# Substitutions in a minibinder against a YgiT-type zinc finger protein

The site on this bacterial YgiT-type zinc finger domain-containing protein posed a problem of mixed chemistry. Its loops, strands and helical surface combined nonpolar and aromatic side chains, which favor burial, with charged ones, which need water or a polar partner.

Target sequence: MDRLQEEEKDMKCVICHGDEIKITDVKEEFTIGNDIIYVPIKVPVCKTCGERYYDRRTVQLLEEVEEKLIKTKSELKEVGKVLMYEVSHSL

Starting 69-residue minibinder: SRWSAMSLEEIKEFLEELKEYFKELSEEEKKAFVEKLAPVLYRRYKAGGGKSLSYDEIEEIVKKILEQQ

Structure prediction before any mutation:
């Protein structure tokens, strides 16, 4: 007995047309002042071109998080440092 | 993704190129396509320094352009 396939087609990447999109752990990055802040999330990612797929709820959540972080940087865990190597200046 | 930034004009041009493909989709597929494309274009708009348009406004532009006959 053949089961009719739902016409929810193989969704290809809307950018590169690749067909390998997988839920992946990523870190959304915000730069606020001198800080780089990571927000870990799970989202579909095209394994061919790296495009990340966010739904409406996730976009709204990330915007709310960014707005909060601009006002206050409480409840953050320091996970490392960003350092600058200075290679050129007047000697 | 490749940190590709897009201006609003580049977004509109990209959408115009997709209209023929979009026309061939079922109504269910059209809805799913917009749901996946709008956040991608919004992220690229913001990456290009876009500030005046919200997520909802970008989504409406996507719908408006793709659904023009």
């Amino acid at each position: 007995m053949d089961r009719l396939q739902e016409e929810e087609k193989d969704m290809k990447c809307v950018i590169c047309h690749g067909d390998e999109i997988k839920i992946t752990d990523v870190k959304e990055e915000f730069t606020i002042g001198n800080d780089i802040i990571y927000v870990p999330i799970k989202v579909p990612v095209c394994k061919t071109c790296g495009e990340r797929y966010y739904d409406r709820r996730t976009v709204q959540l990330l915007e709310e998080v960014e707005e909060k972080l601009i006002k206050t940087k409480s409840e953050l865990k320091e996970v490392g440092k960003v350092l600058m190597y200075e290679v050129s200046h007047s000697l | 993704s490749r940190w590709s930034a897009m201006s609003l004009e580049e977004i509109k041009e990209f959408l115009e190129e997709l209209k023929e493909y979009f026309k061939e989709l079922s109504e269910e597929e059209k809805k799913a396509f917009v749901e996946k494309l709008a956040p991608v274009l919004y992220r690229r708009y913001k990456a290009g320094g876009g500030k005046s348009l919200s997520y909802d406004e970008i989504e409406e532009i996507v719908k408006k352009i793709l659904e023009q006959q």

All structures were computed, and the effect of each change was judged from the predicted interface rather than measured.

## Phe14Tyr + Leu37Lys + Arg43Tyr + Glu59Asn

This mutant was predicted to diminish binding relative to the starting design, which remained the running best. Neither could be placed reliably on the target, so contacts offered no explanation.

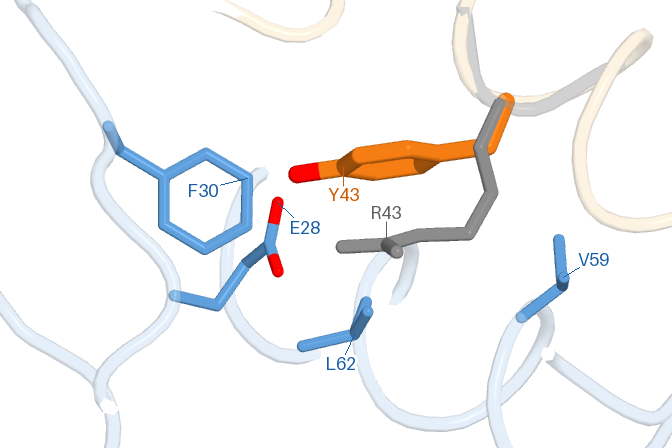
Arg43Tyr near target Glu28, Phe30, Val59 and Leu62, with the old binder laid onto the new pose (old side chain gray, new orange, target residues blue). Dashes in these pictures mark polar contacts in a single prediction; the text goes by what most predictions agree on, which may be fewer bonds.

## Tyr42Asp + Arg43Lys + Asp56Phe + Glu59Asp

The modelled interaction got weaker with these substitutions, and they were dropped. They rearranged charged and aromatic groups on the binder's second and third helices, but the binding geometry remained uncertain.

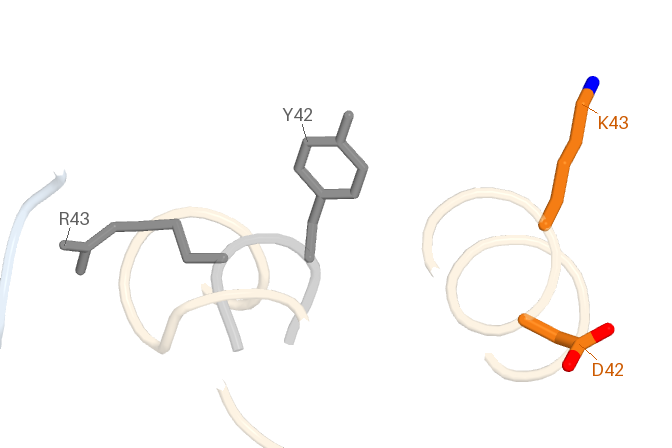
Arg43Lys and Tyr42Asp, with the old binder laid onto the new pose.

## Glu28Asp + Asp56Pro

Glu28Asp + Asp56Pro was predicted to be harmful. Proline may have strained the binder's third helix, although without a dependable complex the cause stayed open.

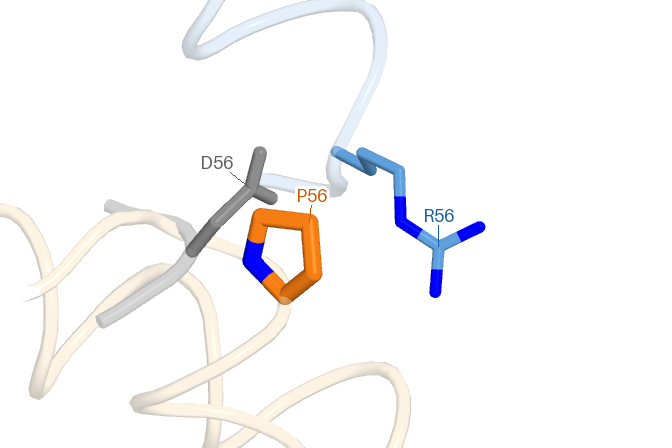
Asp56Pro beside target Arg56.

## Glu28Lys + Arg43Glu

These opposite charge reversals in the binder's second helix were predicted to diminish binding. No trustworthy pose emerged to explain why, and the starting design stayed the running best.

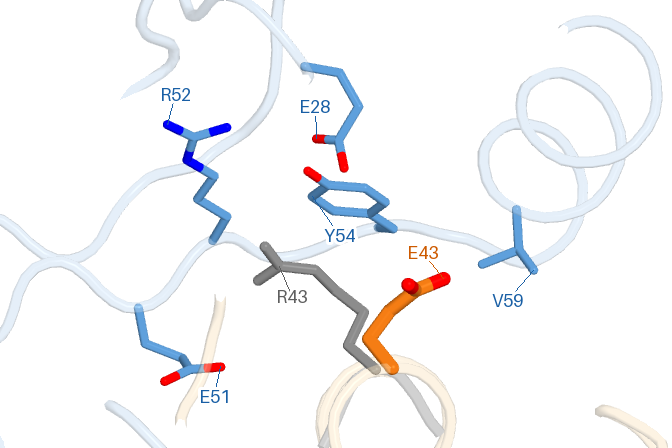
Arg43Glu with target Glu28, Glu51, Arg52, Tyr54 and Val59.

## Ser4Arg + Phe33Tyr + Val40Ile + Lys46Arg

This combination was predicted to boost binding and became the running best. A credible pose appeared, with the binder's second helix against the target. Binder Tyr33 lay against target Val14 and hydrogen-bonded to its backbone. Binder Ile40, one carbon larger than valine, nestled against target Ile15, Glu51 and Tyr53, while binder Arg46 formed a salt bridge with target Glu63. Arg4, in a binder loop, had no consistent partner.

The added hydroxyl, extra nonpolar bulk and broader charged group all plausibly suited their neighbors, but none could be credited alone.

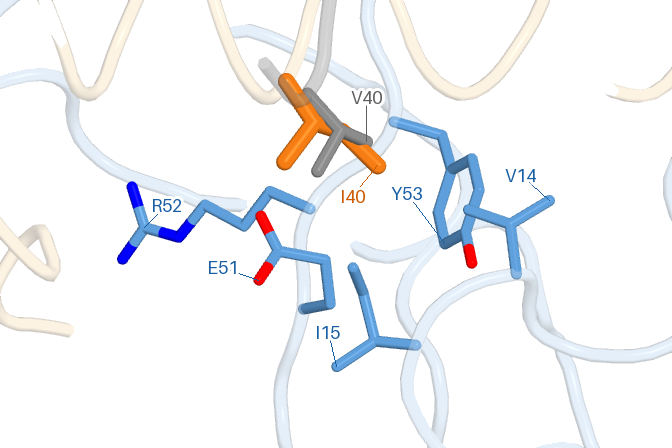
Val40Ile among target Val14, Ile15, Glu51, Arg52 and Tyr53.

## Ala32Glu + Tyr55Leu

The modelled interaction got stronger with Ala32Glu + Tyr55Leu, and both were carried forward. In the binder's second helix, Glu32 reached target Met11, where the shorter alanine had made no lasting contact. In its third helix, Leu55 kept tyrosine's contacts with target Arg56 and Val59, suggesting that the ring was dispensable. Binder Arg43 also settled against target Tyr54.

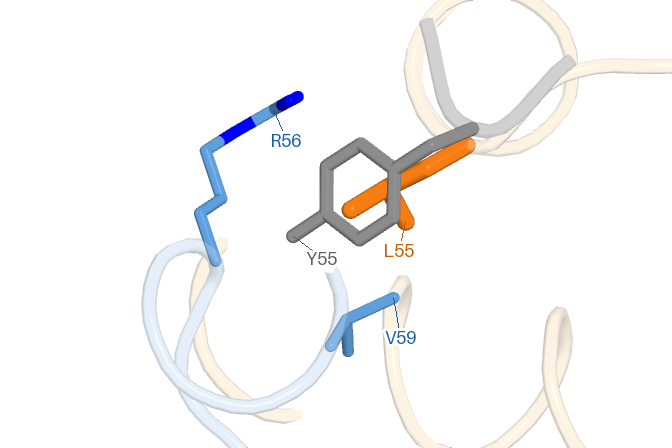
Tyr55Leu beside target Arg56 and Val59.

## Arg2Asn + Arg43Ile

Arg2Asn + Arg43Ile was predicted to be advantageous and joined the running best. Binder loop position 2 had no regular contact before or after. In the second helix, Arg43 had paired with target Glu28 and leaned on target Tyr54. Isoleucine gave up the salt bridge but touched both target Tyr54 and Val59, so a branched hydrocarbon probably suited this patch better than a long, charged chain.

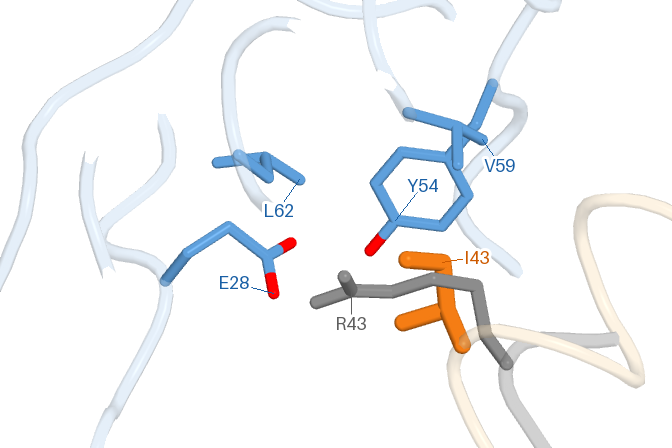
Arg43Ile with target Glu28, Tyr54, Val59 and Leu62.

## Phe14Leu + Lys63Ala

This pair was predicted to be helpful and was kept. In the binder's first helix, Phe14 had rested on target Ile15, which leucine only grazed. Position 63, in the third helix, stayed uninvolved. Binder Tyr33 gained a hydrogen bond to target His17, perhaps through a shift in seating, but the substituted residues' own contacts did not explain the gain.

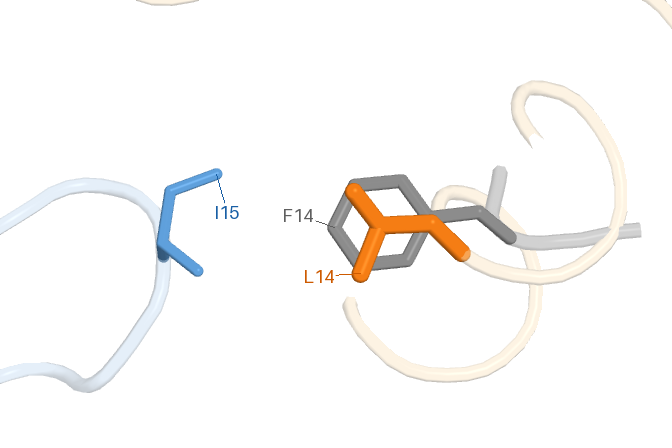
Phe14Leu beside target Ile15.

## Glu29Asp + Ile43Ala

Glu29Asp + Ile43Ala was predicted to be severely damaging and was discarded. Binder Ala43 still met target Tyr54 but no longer reached target Val59, while binder position 29 lost a faint touch on target Met11. Binder Leu55 also left target Val59, and binder Tyr33 lost its bond to target His17, although binder Pro39 picked up target Asp55. Reduced coverage of the target's valine was a likely cause.

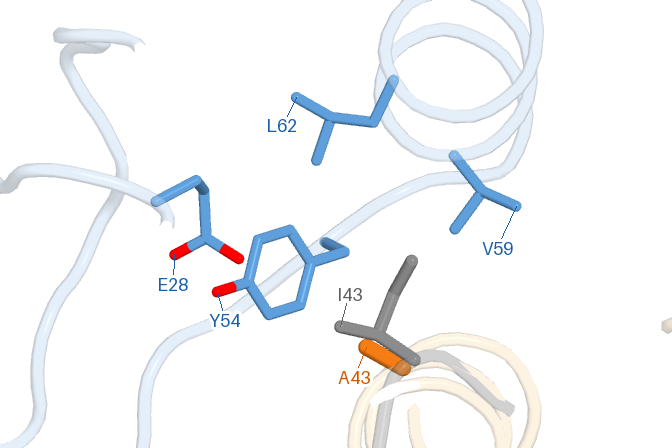
Ile43Ala with target Glu28, Tyr54, Val59 and Leu62.

## Glu28Asp + Arg44Asn

The modelled interaction weakened with this pair, leaving the running best unchanged. Binder position 28 had no stable contact in either form. Further along that helix, Arg44 had formed a salt bridge with target Glu51, which the short, neutral asparagine scarcely reached. Binder Arg4 also lost its salt bridge with target Glu28. New hydrogen bonds from binder Asn2 and Trp3 apparently could not compensate.

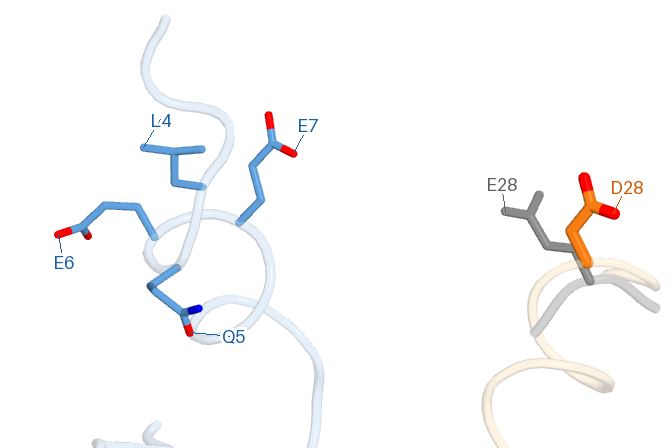
Binder Glu28Asp near target Leu4, Gln5, Glu6 and Glu7.

## Ile58Met + Glu59Lys

Ile58Met + Glu59Lys, in the third helix, was predicted to be tolerated but was not adopted. Binder position 58 stayed out of the interface, while Lys59 replaced a salt bridge to target Arg56 with a nearby like charge. Contacts from binder Tyr33, Arg46 and Leu55 also lapsed, so the unchanged outcome was hard to explain.

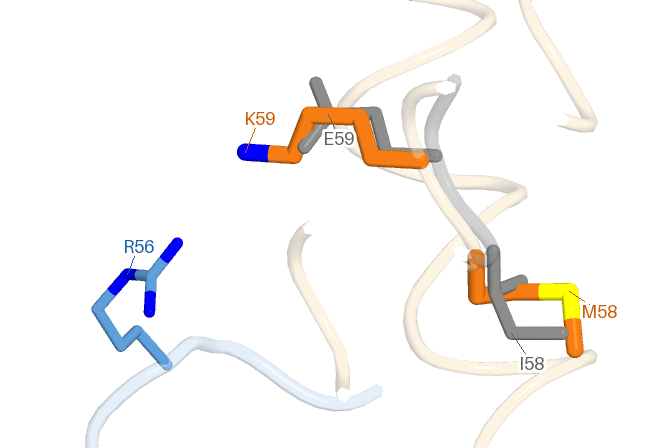
Glu59Lys and Ile58Met near target Arg56.

## Glu29Met + Ile40Gln

This mutant was predicted to diminish binding sharply and was set aside. Binder Gln40 kept isoleucine's contact with target Tyr53 and hydrogen-bonded to the backbone of target Tyr54, but lost the packing against target Glu51. Binder Met29 made no lasting contact, and binder Arg4 lost contacts with target Arg52 and Tyr54. The new hydrogen bond may not have repaid the cost of taking an amide out of water.

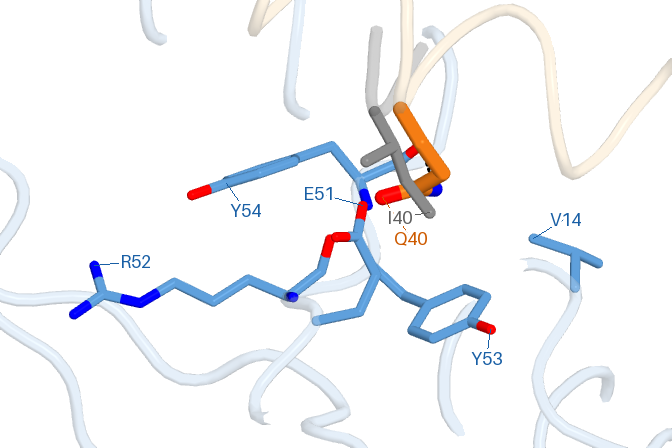
Ile40Gln among target Val14, Glu51, Arg52, Tyr53 and Tyr54.

## Ser1Arg + Asp56Trp

Ser1Arg + Asp56Trp was predicted to be harmless, and the running best stood. Binder Ser1 had brushed target Glu29 and binder Asp56 had paired with target Arg56, whereas neither replacement held a contact. Binder Arg46 and Leu55 lost contacts too, and nothing in the interface explained why this cost so little.

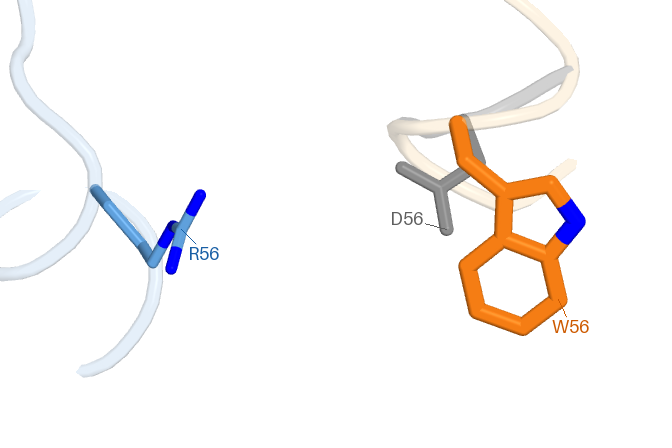
Asp56Trp beside target Arg56.

## Glu29Ile + Asp56Gln

The modelled interaction stayed about the same with this pair, which was not retained. Binder Ile29 skimmed target Met11 as glutamate had. Binder Gln56 gave up the salt bridge to target Arg56, and binder Leu55 slipped off target Val59. That bridge again seemed expendable, as ion pairs competing with water often are.

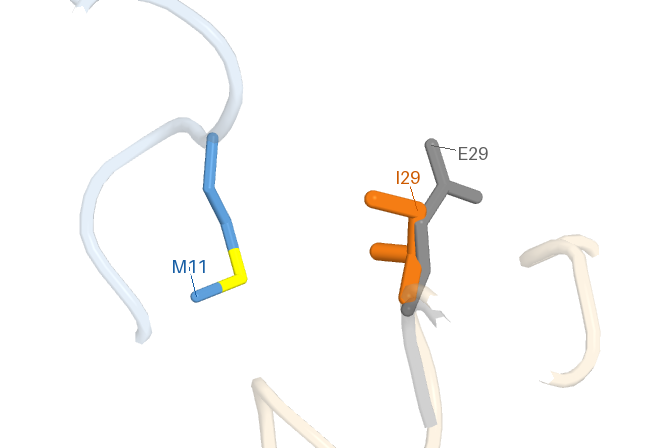
Binder Glu29Ile beside target Met11.

## Glu28Asp + Lys36Asn

Glu28Asp + Lys36Asn was predicted to be neutral and was not carried forward. Binder position 28 still had no partner, and Asn36, in the same helix, lay against target Tyr53 as lysine had. That contact apparently needed neither lysine's length nor its charge.

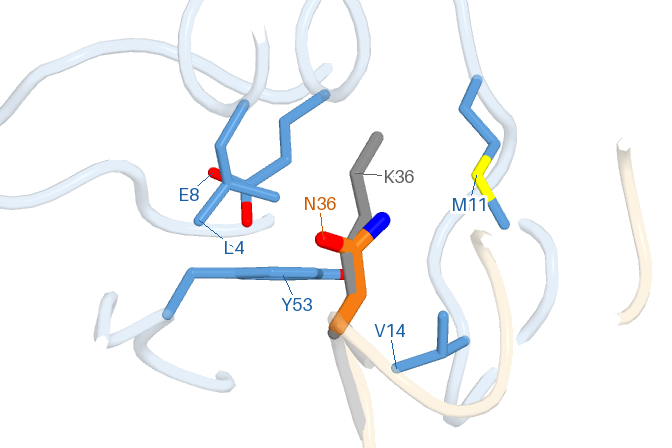
Lys36Asn with target Leu4, Glu8, Met11, Val14 and Tyr53.

## Ile40Lys + Glu59Arg

The modelled interaction became far weaker with these substitutions, and both were dropped. Binder Ile40 had packed against target Glu51 and Tyr53, and binder Glu59 had paired with target Arg56, but the mutant could not be positioned reliably. Because a positive charge at position 59 had been tolerated earlier, putting lysine into isoleucine's packing site was the likelier cause.

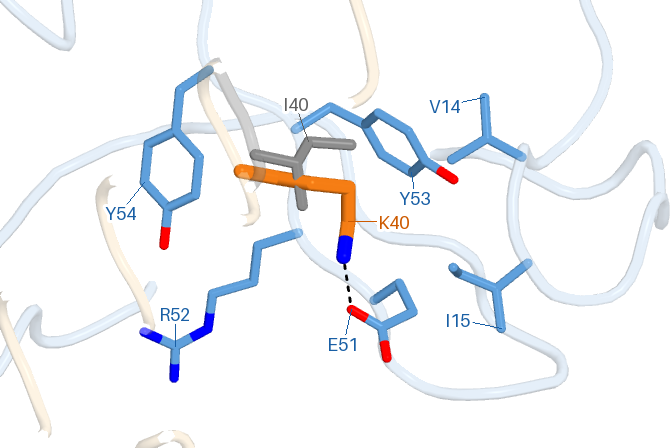
Ile40Lys among target Val14, Ile15, Glu51, Tyr53 and Tyr54.

## Glu29Ala + Arg46Leu

Glu29Ala + Arg46Leu was predicted to be harmful, so the running best was kept. In the binder's second helix, Arg46 had bridged target Glu63 and Glu66, and uncharged leucine engaged neither. Binder Ala29 lost a marginal contact with target Met11, and binder Tyr33 its bond to target His17. Leaving the acidic pair without a positive partner plausibly contributed.

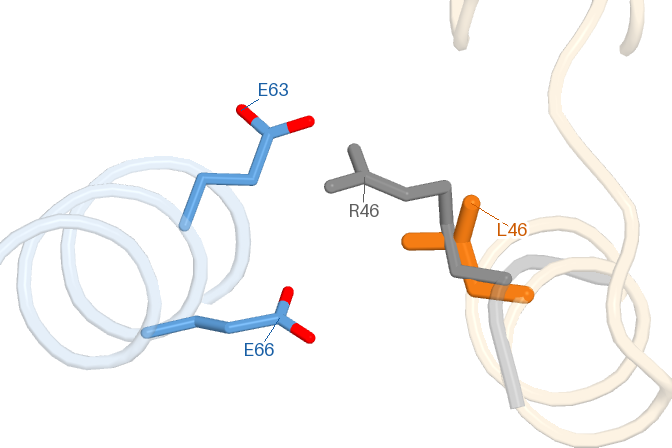
Arg46Leu near target Glu63 and Glu66.

## Pro39Ile + Glu59Met

This pair was predicted to be highly damaging and was not kept. Binder Ile39 added target Asp55 to proline's contact with target Tyr54. Binder Met59 lost the salt bridge to target Arg56, which gained one from binder Glu35. Contacts from binder Arg4, Tyr33 and Leu55 disappeared. Since Glu59 had seemed replaceable, removing proline may have reshaped the second helix, though no mutant isolated this.

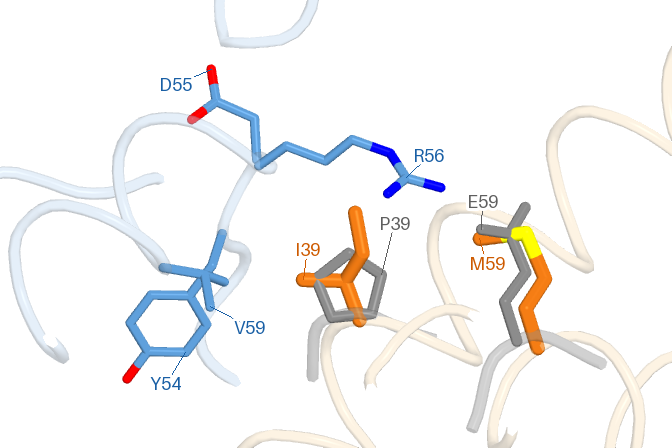
Pro39Ile and Glu59Met with target Tyr54, Asp55, Arg56 and Val59.

## What the predictions favored

The overall best design carried Arg2Asn + Ser4Arg + Phe14Leu + Ala32Glu + Phe33Tyr + Val40Ile + Arg43Ile + Lys46Arg + Tyr55Leu + Lys63Ala. It was predicted to bind far better than the start, through a confidently modelled interface.

Final sequence: SNWRAMSLEEIKELLEELKEYFKELSEEEKKEYVEKLAPILYIRYRAGGGKSLSLDEIEEIVAKILEQQ

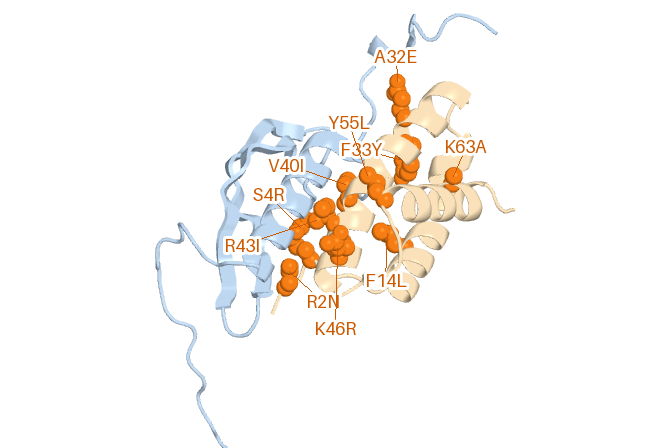
The final complex, with the target pale blue, the binder pale orange and side chains that differ from the start as orange spheres.

Substitutions always came in groups, so preferences at single positions remained inferences. The predictions favored an interface carried by the binder's second helix, with branched nonpolar side chains at its center: Ile40 against target Glu51 and Tyr53, and Ile43 against target Tyr54 and Val59. Binder Pro39 and Leu55 extended this packing.

Around that center they favored matched polar groups. Binder Tyr33 hydrogen-bonded to the target's Val14 backbone and His17, and arginines faced target acids: binder Arg4 at Glu28, Arg44 at Glu51, and Arg46 at Glu63 and Glu66. The salt bridges from binder positions 56 and 59 to target Arg56 each appeared optional.

The predictions argued against a polar or charged residue at binder position 40, shrinking position 43 to alanine, replacing Pro39 with isoleucine, and removing the positive charge at 44 or 46.